User: The target is a bacterial ferrous iron transporter FeoA-like domain-containing protein: MTLWDLKQGTSATVESFCTALQSEYRTRLSELGFHPGEQIACVLSPSLGAPKLYRVNNTVYSLDDSVASLITVA

The starting nanobody, numbered sequentially along its chain, is: QVQLQESGGGLVQPGGSLRLSCAASGFTSDAHTDSWVRQAPGEGREWVSSISPLLGFLYYADSVKGRFTIARDNVKNTLYLLMDSLKSDDTAVYYCARISLRNYQMSWGQGTQVTVSS

The predicted pose of the binder on its target:
């Protein structure tokens, strides 16, 4: 499943980035700890297609559908 | 508590441009994410754009991609929305919203009216 599919209050493990993800975004996410094997939690899912909030290593990030749907999780 | 105040709305012709501002005051020191949300007459709210504070990513709804630009001035604690190529469908009250990354509390401004009419 993708990170965008993760329900609020649940966690998953990062598996991979889809090759369609922009190289700039992939590099920035990797620098901030989005690596295969990392736990990621969805802490807030605002409505209306707005970006969701995810926690990795006690830091919260905002990712929209265009980014989070390109990150595979298990 | 943070207080948010929008400005810069007005009446503009189709194809025109506007810059909206959202000034933050009061308790502003929490890490946060900022967004623009709009509401057209008789419709629900529609998310427009957000800025990620730590990633530096800029996010846009499909309906505004390529026409709107979000920016934030951290020194002035001010969020901007630069709107170009305005269409009648962009007519709405535009609100800024802030979500604290510490406690997930959402704060809203009072809104500024944007009207696109020939």
């Amino acid at each position: 499943m993708t990170l965008w599919d993760l329900k609020q209050g649940t966690s998953a493990t990062v598996e991979s980035f889809c090759t369609a993800l922009q190289s700039e975004y992939r590099t920035r996410l990797s620098e901030l700890g989005f690596h295969p094997g990392e736990q990621i939690a969805c802490v807030l899912s605002p409505s209306l297609g707005a970006p969701k909030l995810y926690r990795v290593n006690n830091t919260v990030y905002s990712l929209d559908d265009s980014v989070a749907s390109l990150i595979t999780v298990a | 508590q943070v207080q948010l105040q929008e400005s810069g709305g007005g009446l503009v012709q189709p194809g025109g441009s506007l810059r909206l501002s959202c000034a933050a005051s009061g308790f502003t020191s929490d890490a946060h994410t900022d967004s623009w949300v709009r509401q057209a007459p008789g419709e629900g709210r529609e998310w427009v754009s957000s800025i990620s504070p730590l990633l530096g990513f800029l996010y846009y709804a499909d309906s505004v991609k390529g026409r709107f630009t979000i920016a934030r001035d951290n020194v002035k604690n001010t969020l901007y929305l630069l709107m170009d190529s305005l269409k009648s469908d962009d007519t709405a009250v535009y609100y800024c919203a802030r979500i604290s990354l510490r406690n997930y509390q959402m704060s809203w401004g009072q809104g500024t009216q944007v009207t696109v009419s020939s």

Reply: Every structure and binding effect discussed here is computed rather than measured.

User: The first mutant changes Y to R at position 59, in the binder's CDR2. Y59 rests against target P51, S62, L63 and D64 and hydrogen-bonds to the S62 backbone. Should I prioritize it?

Reply: No, predicted binding falls, so the starting sequence remains the working design. The mutant has no reliable placement on the target. Flexible, charged arginine probably cannot stand in for a flat ring lying across this patch.

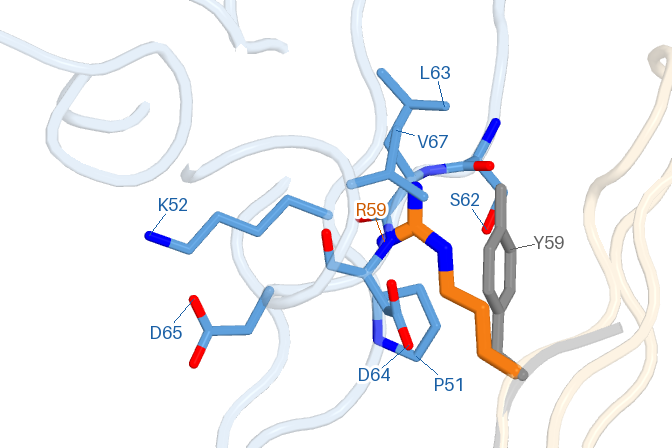
Y to R at position 59 is overlaid on the earlier pose, with the old side chain gray, the new one orange and target residues, including P51, S62 and D64, blue. The close-ups each come from a single predicted structure, whose polar contacts are dashed; the text goes by what most predictions agree on, which may be fewer bonds.

User: Next come L to G at position 55, in CDR2, and L to G at position 101, in CDR3. L55 touches target L29, L32, Y61 and L63, while L101 touches target L53 and V60. Stronger or weaker?

Reply: Weaker, by prediction, and no clear binding arrangement emerges. Removing two nonpolar side chains probably leaves gaps, though this pair cannot show which loss matters more.

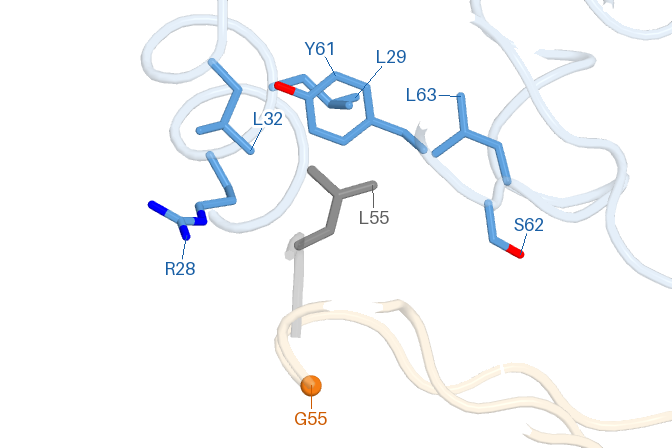
L to G at position 55 is overlaid on the earlier pose near target L29, L32 and Y61.

User: True or false: Y to L at position 59, replacing the ring beside target P51 and S62 through D64, would cost some binding.

Reply: True, the model predicts a loss and cannot place the binder with confidence. Leucine is nonpolar but lacks the ring and hydroxyl, suggesting that greasiness alone is insufficient here.

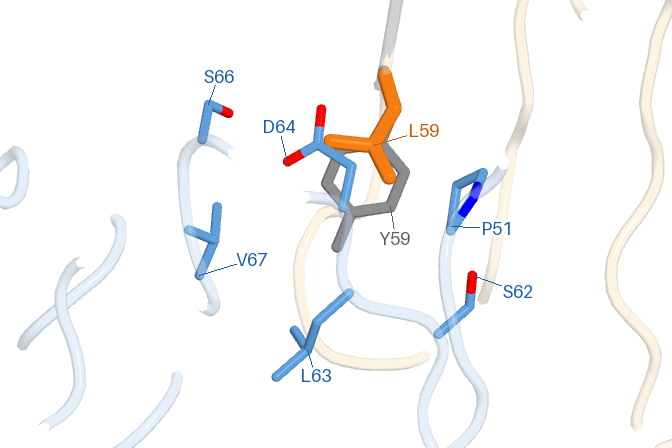
Y to L at position 59 is overlaid on the earlier pose near target P51, S62 and L63.

User: Would P to S at position 53 hurt the binder's grip? This CDR2 proline has no consistent contact with the target.

Reply: No, predicted binding improves greatly, and this becomes the working design. The serine makes no consistent contact either, but binder T33 gains a hydrogen bond to target S62, and the backbone of binder L58 gains one to target Y25. Binder L55 and I99 lose their contacts with target L63 and L44, respectively. Removing proline's backbone constraint may let CDR2 settle into a better shape.

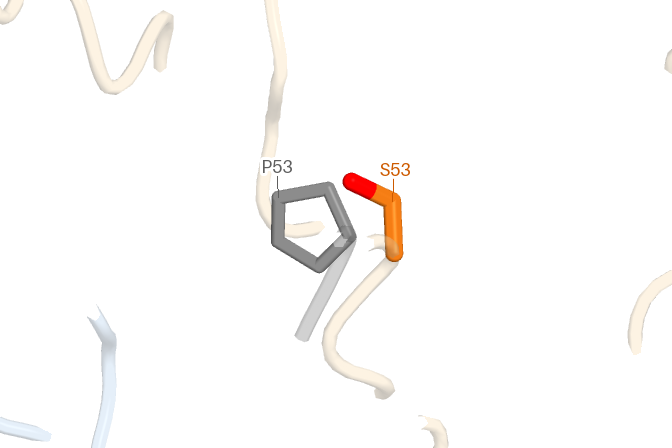
P to S at position 53 is shown, with no target residue near enough to draw.

User: Is L to I at position 101 worth prioritizing? The leucine lies against target L53 and V60.

Reply: No, computed binding drops sharply. Isoleucine keeps target V60 but loses L53, and binder L58 loses its bond to target Y25. Branching closer to the backbone probably keeps isoleucine from spanning both strand residues.

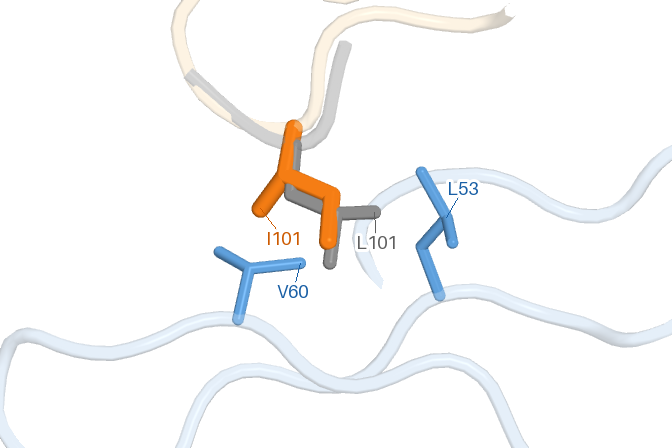
L to I at position 101 appears beside target L53 and V60.

User: Take S to R at position 50, where the CDR2 serine sits against target P51. Is binding stronger or weaker?

Reply: Much weaker in the prediction, with no dependable bound structure. The space beside this target loop may be too tight for a long, charged side chain.

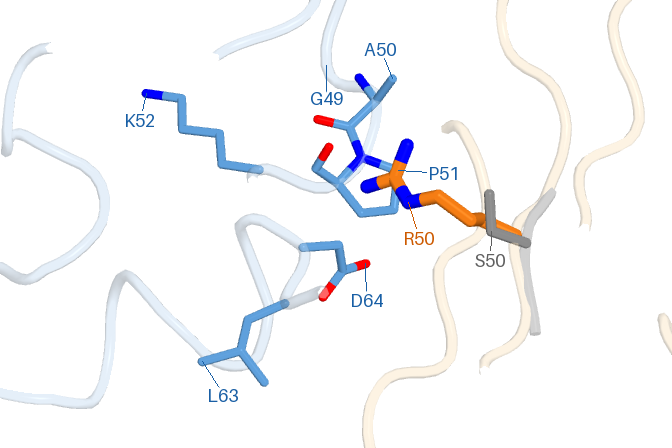
S to R at position 50 is overlaid on the earlier pose near target G49, A50 and P51.

User: Now combine L to D at position 55 with Y to F at position 59. L55 touches target Y61, and Y59 covers target P51 and S62 through D64, bonding to the S62 backbone. True or false: binding suffers.

Reply: True, binding is predicted to decline. F59 keeps the ring contacts but has no hydroxyl for the hydrogen bond. The D55 backbone bonds to target R28, while binder L54 and L58 lose their backbone bonds to target R28 and Y25. Binder F57 picks up target L32, and binder I99 regains target L44. The missing hydroxyl, a charge near nonpolar residues, or both could be responsible.

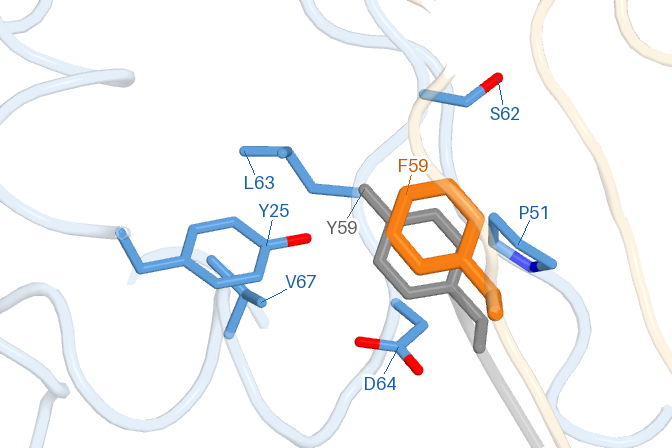
Y to F at position 59 appears with target P51, S62, L63 and D64.

User: Would S to L at position 52 plus L to Y at position 101 hurt the grip? Binder S52, in CDR2, only grazes target S62, and L101 meets target L53 and V60.

Reply: Yes, the modelled grip weakens greatly, and the binder's placement becomes uncertain. Both replacements add bulk, so crowding at either site is plausible.

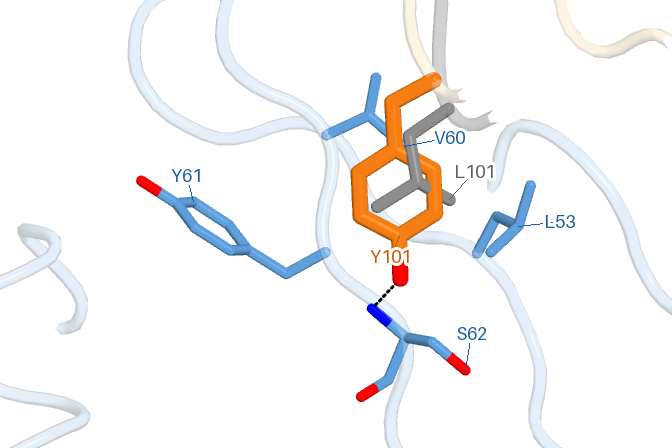
L to Y at position 101 appears with target L53, V60, Y61 and S62.

User: Should I prioritize L to P at position 58 together with L to Y at position 101? The L58 backbone, in CDR2, bonds to target Y25, and L101 touches target L53 and V60.

Reply: No, expected binding falls. P58 makes no lasting contact, while Y101 keeps both partners. Binder L54 loses target Y61 and binder F57 loses target L29 and L63, though binder I99 regains target L44. Proline may distort CDR2, but its effect is not isolated. Since Y101 can fit here, leucine at position 52 looks the likelier source of the previous mutant's uncertain placement.

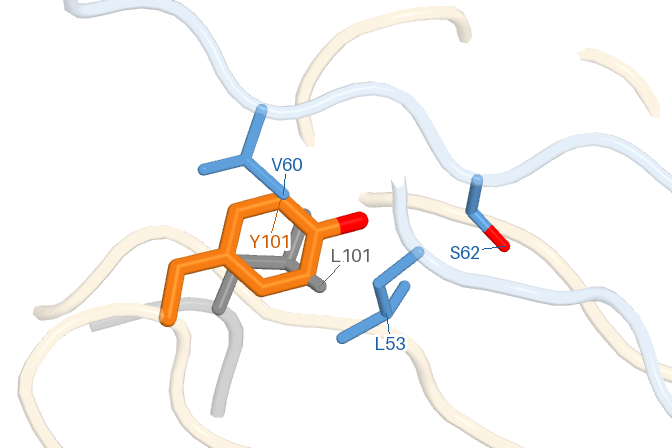
L to Y at position 101 appears beside target L53, V60 and S62.

User: What about L to G at position 55 alone, removing the side chain that touches target Y61: stronger or weaker?

Reply: Far weaker, according to the model, which finds no convincing complex. Glycine probably both gives up nonpolar contact and loosens the loop.

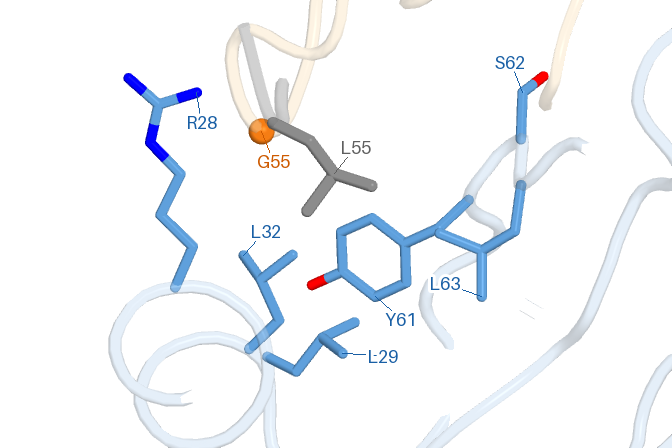
L to G at position 55 appears among target R28, L29, L32 and Y61.

User: Another mutant pairs S to F at position 50 with F to Y at position 57. S50 touches target P51, and F57, also in CDR2, nestles among target Y25, R28, L29 and L63. True or false: this costs binding.

Reply: True, and the predicted loss is large, with no trustworthy structure to inspect. A ring at position 50 may be too big, as arginine seems to be, or the new hydroxyl at 57 may suit its largely nonpolar surroundings poorly.

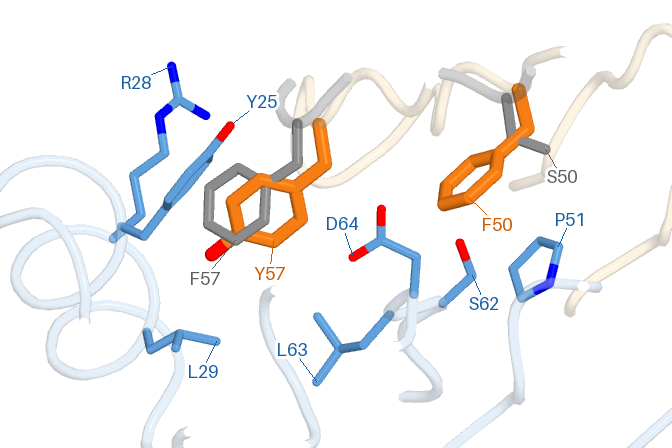
S to F at position 50 and F to Y at position 57 appear with target Y25, R28, P51 and L63.

User: Would F to Y at position 57 hurt the grip if paired with I to D at position 99? F57 contacts target Y25, R28, L29 and L63, while I99, in CDR3, just brushes target L44 and L53.

Reply: Yes, computed binding weakens severely, and the bound arrangement is unresolved. Both replacements bring polar groups toward nonpolar surface, where shedding water may be costly. Neither can be blamed alone.

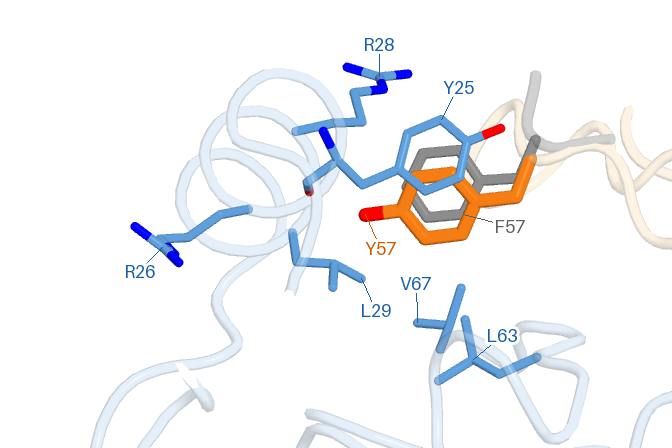
F to Y at position 57 is overlaid on the earlier pose near target Y25, R28, L29 and L63.

User: Does S to D at position 52 with L to T at position 54 deserve priority? S52 skims target S62. L54, also in CDR2, touches target Y61 and bonds through its backbone to target R28.

Reply: Yes, predicted binding rises, and both replacements join the working design. D52 hydrogen-bonds to the backbone and side chain of target S62, while T54 keeps the leucine's contacts. Aspartate's new bonds to this strand are a plausible explanation, although threonine may contribute too.

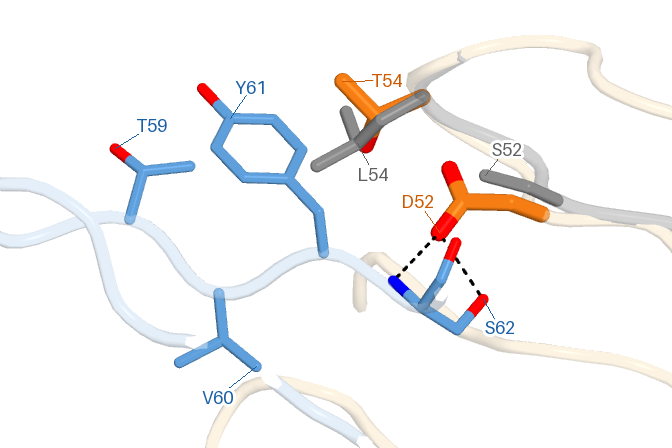
S to D at position 52 and L to T at position 54 appear with target V60, Y61 and S62.

User: Consider F to W at position 57, where the ring meets target Y25, R28, L29 and L63. Stronger or weaker?

Reply: Stronger, by prediction, so W57 enters the working design. It touches the same residues, and binder I99 regains target L44. Binder T54 loses its backbone bond to target R28, and binder L55 loses a contact with target L32. The contacts alone do not explain the gain, but the broader ring may cover the target's helix more fully.

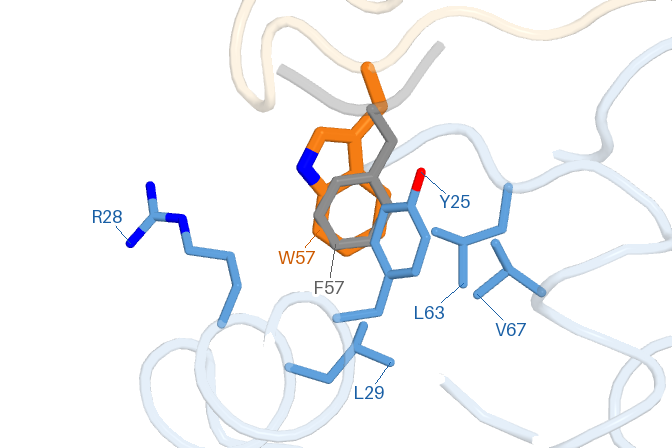
F to W at position 57 appears among target Y25, R28, L29 and L63.

User: True or false: T to V at position 33 would cost binding. This CDR1 threonine touches target S62 and hydrogen-bonds to it.

Reply: True, modelled binding is reduced. Valine only grazes target L53 and S62, although binder L55 recovers target L32. Valine resembles threonine in shape, so the missing hydroxyl is the likely cause.

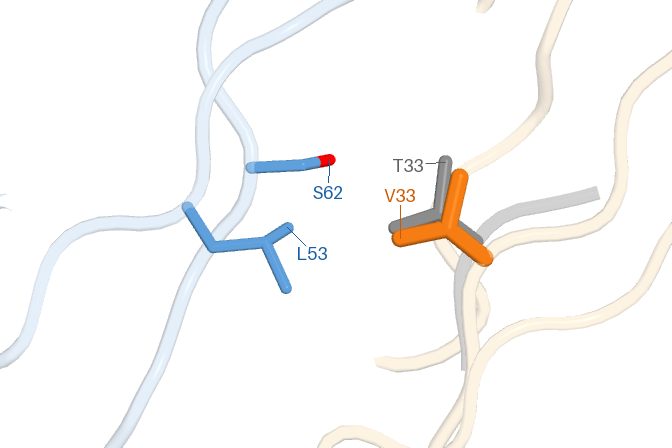
T to V at position 33 appears beside target L53 and S62.

User: Would L to F at position 55 hurt the grip? The leucine leans on target Y61.

Reply: Yes, it is expected to weaken greatly, and the model settles on no reliable complex. Since glycine also fares badly, this site probably needs a side chain but cannot accommodate a rigid ring.

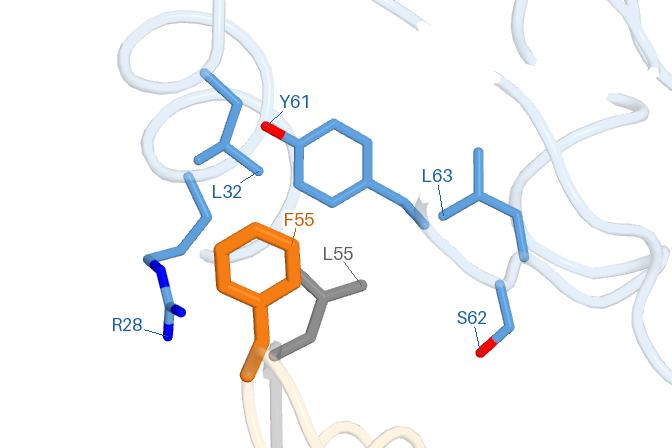
L to F at position 55 appears with target R28, L32 and Y61.

User: Should I prioritize W to G at position 57? The tryptophan covers target Y25, R28, L29 and L63.

Reply: No, predicted binding falls steeply, leaving the binder's position unclear. Glycine presumably removes an anchor that bridges the target's helix and strand.

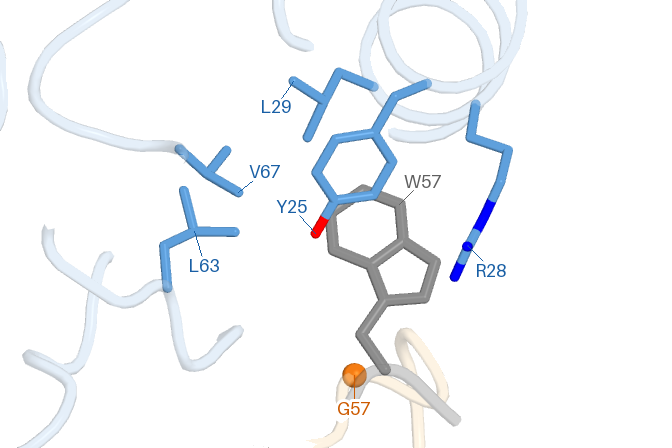
W to G at position 57 appears among target Y25, R28, L29 and L63.

User: Which design comes out best overall, and what does this target want from a binder?

Reply: The best by prediction is the current working design: QVQLQESGGGLVQPGGSLRLSCAASGFTSDAHTDSWVRQAPGEGREWVSSIDSTLGWLYYADSVKGRFTIARDNVKNTLYLLMDSLKSDDTAVYYCARISLRNYQMSWGQGTQVTVSS

It carries S to D at position 52, P to S at position 53, L to T at position 54 and F to W at position 57. Its predicted binding is far better than the starting nanobody's, and its interface is modelled with confidence.

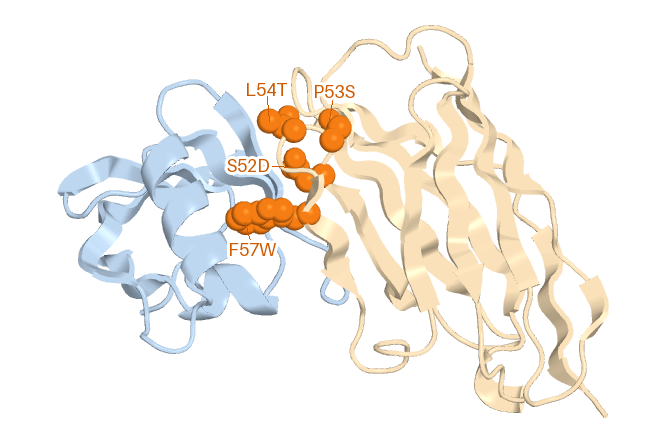
The whole complex shows the target in pale blue and the binder in pale orange, with side chains that differ from the start as orange spheres.

The predictions favor hydrogen bonds centered on target S62, surrounded by closely fitting nonpolar contacts. Binder T33, D52 and Y59 supply those bonds through hydroxyl and carboxylate groups, and Y59 also lays its ring across the neighboring surface. Binder position 57 does best with a large aromatic against target Y25, R28, L29 and L63. Leucine suits position 55, beside target Y61, and position 101, across target L53 and V60. Serine is favored over proline at binder position 53, probably for the loop's shape.

Binder T54 and I99 add contacts with target Y61 and L44. The binder's framework W47 covers target G49 through P51, and its CDR3 Y104 touches target V43, L53 and V60 while bonding to R55, though no mutant tests W47 or Y104.

The predictions argue against bulk at binder position 50, losing the hydroxyl at 33, glycine at 55 or 57, phenylalanine at 55, arginine or leucine at 59, and isoleucine at 101. Leucine at 52, tyrosine at 57, proline at 58 and aspartate at 55 or 99 are also suspect, but that evidence comes only from paired replacements.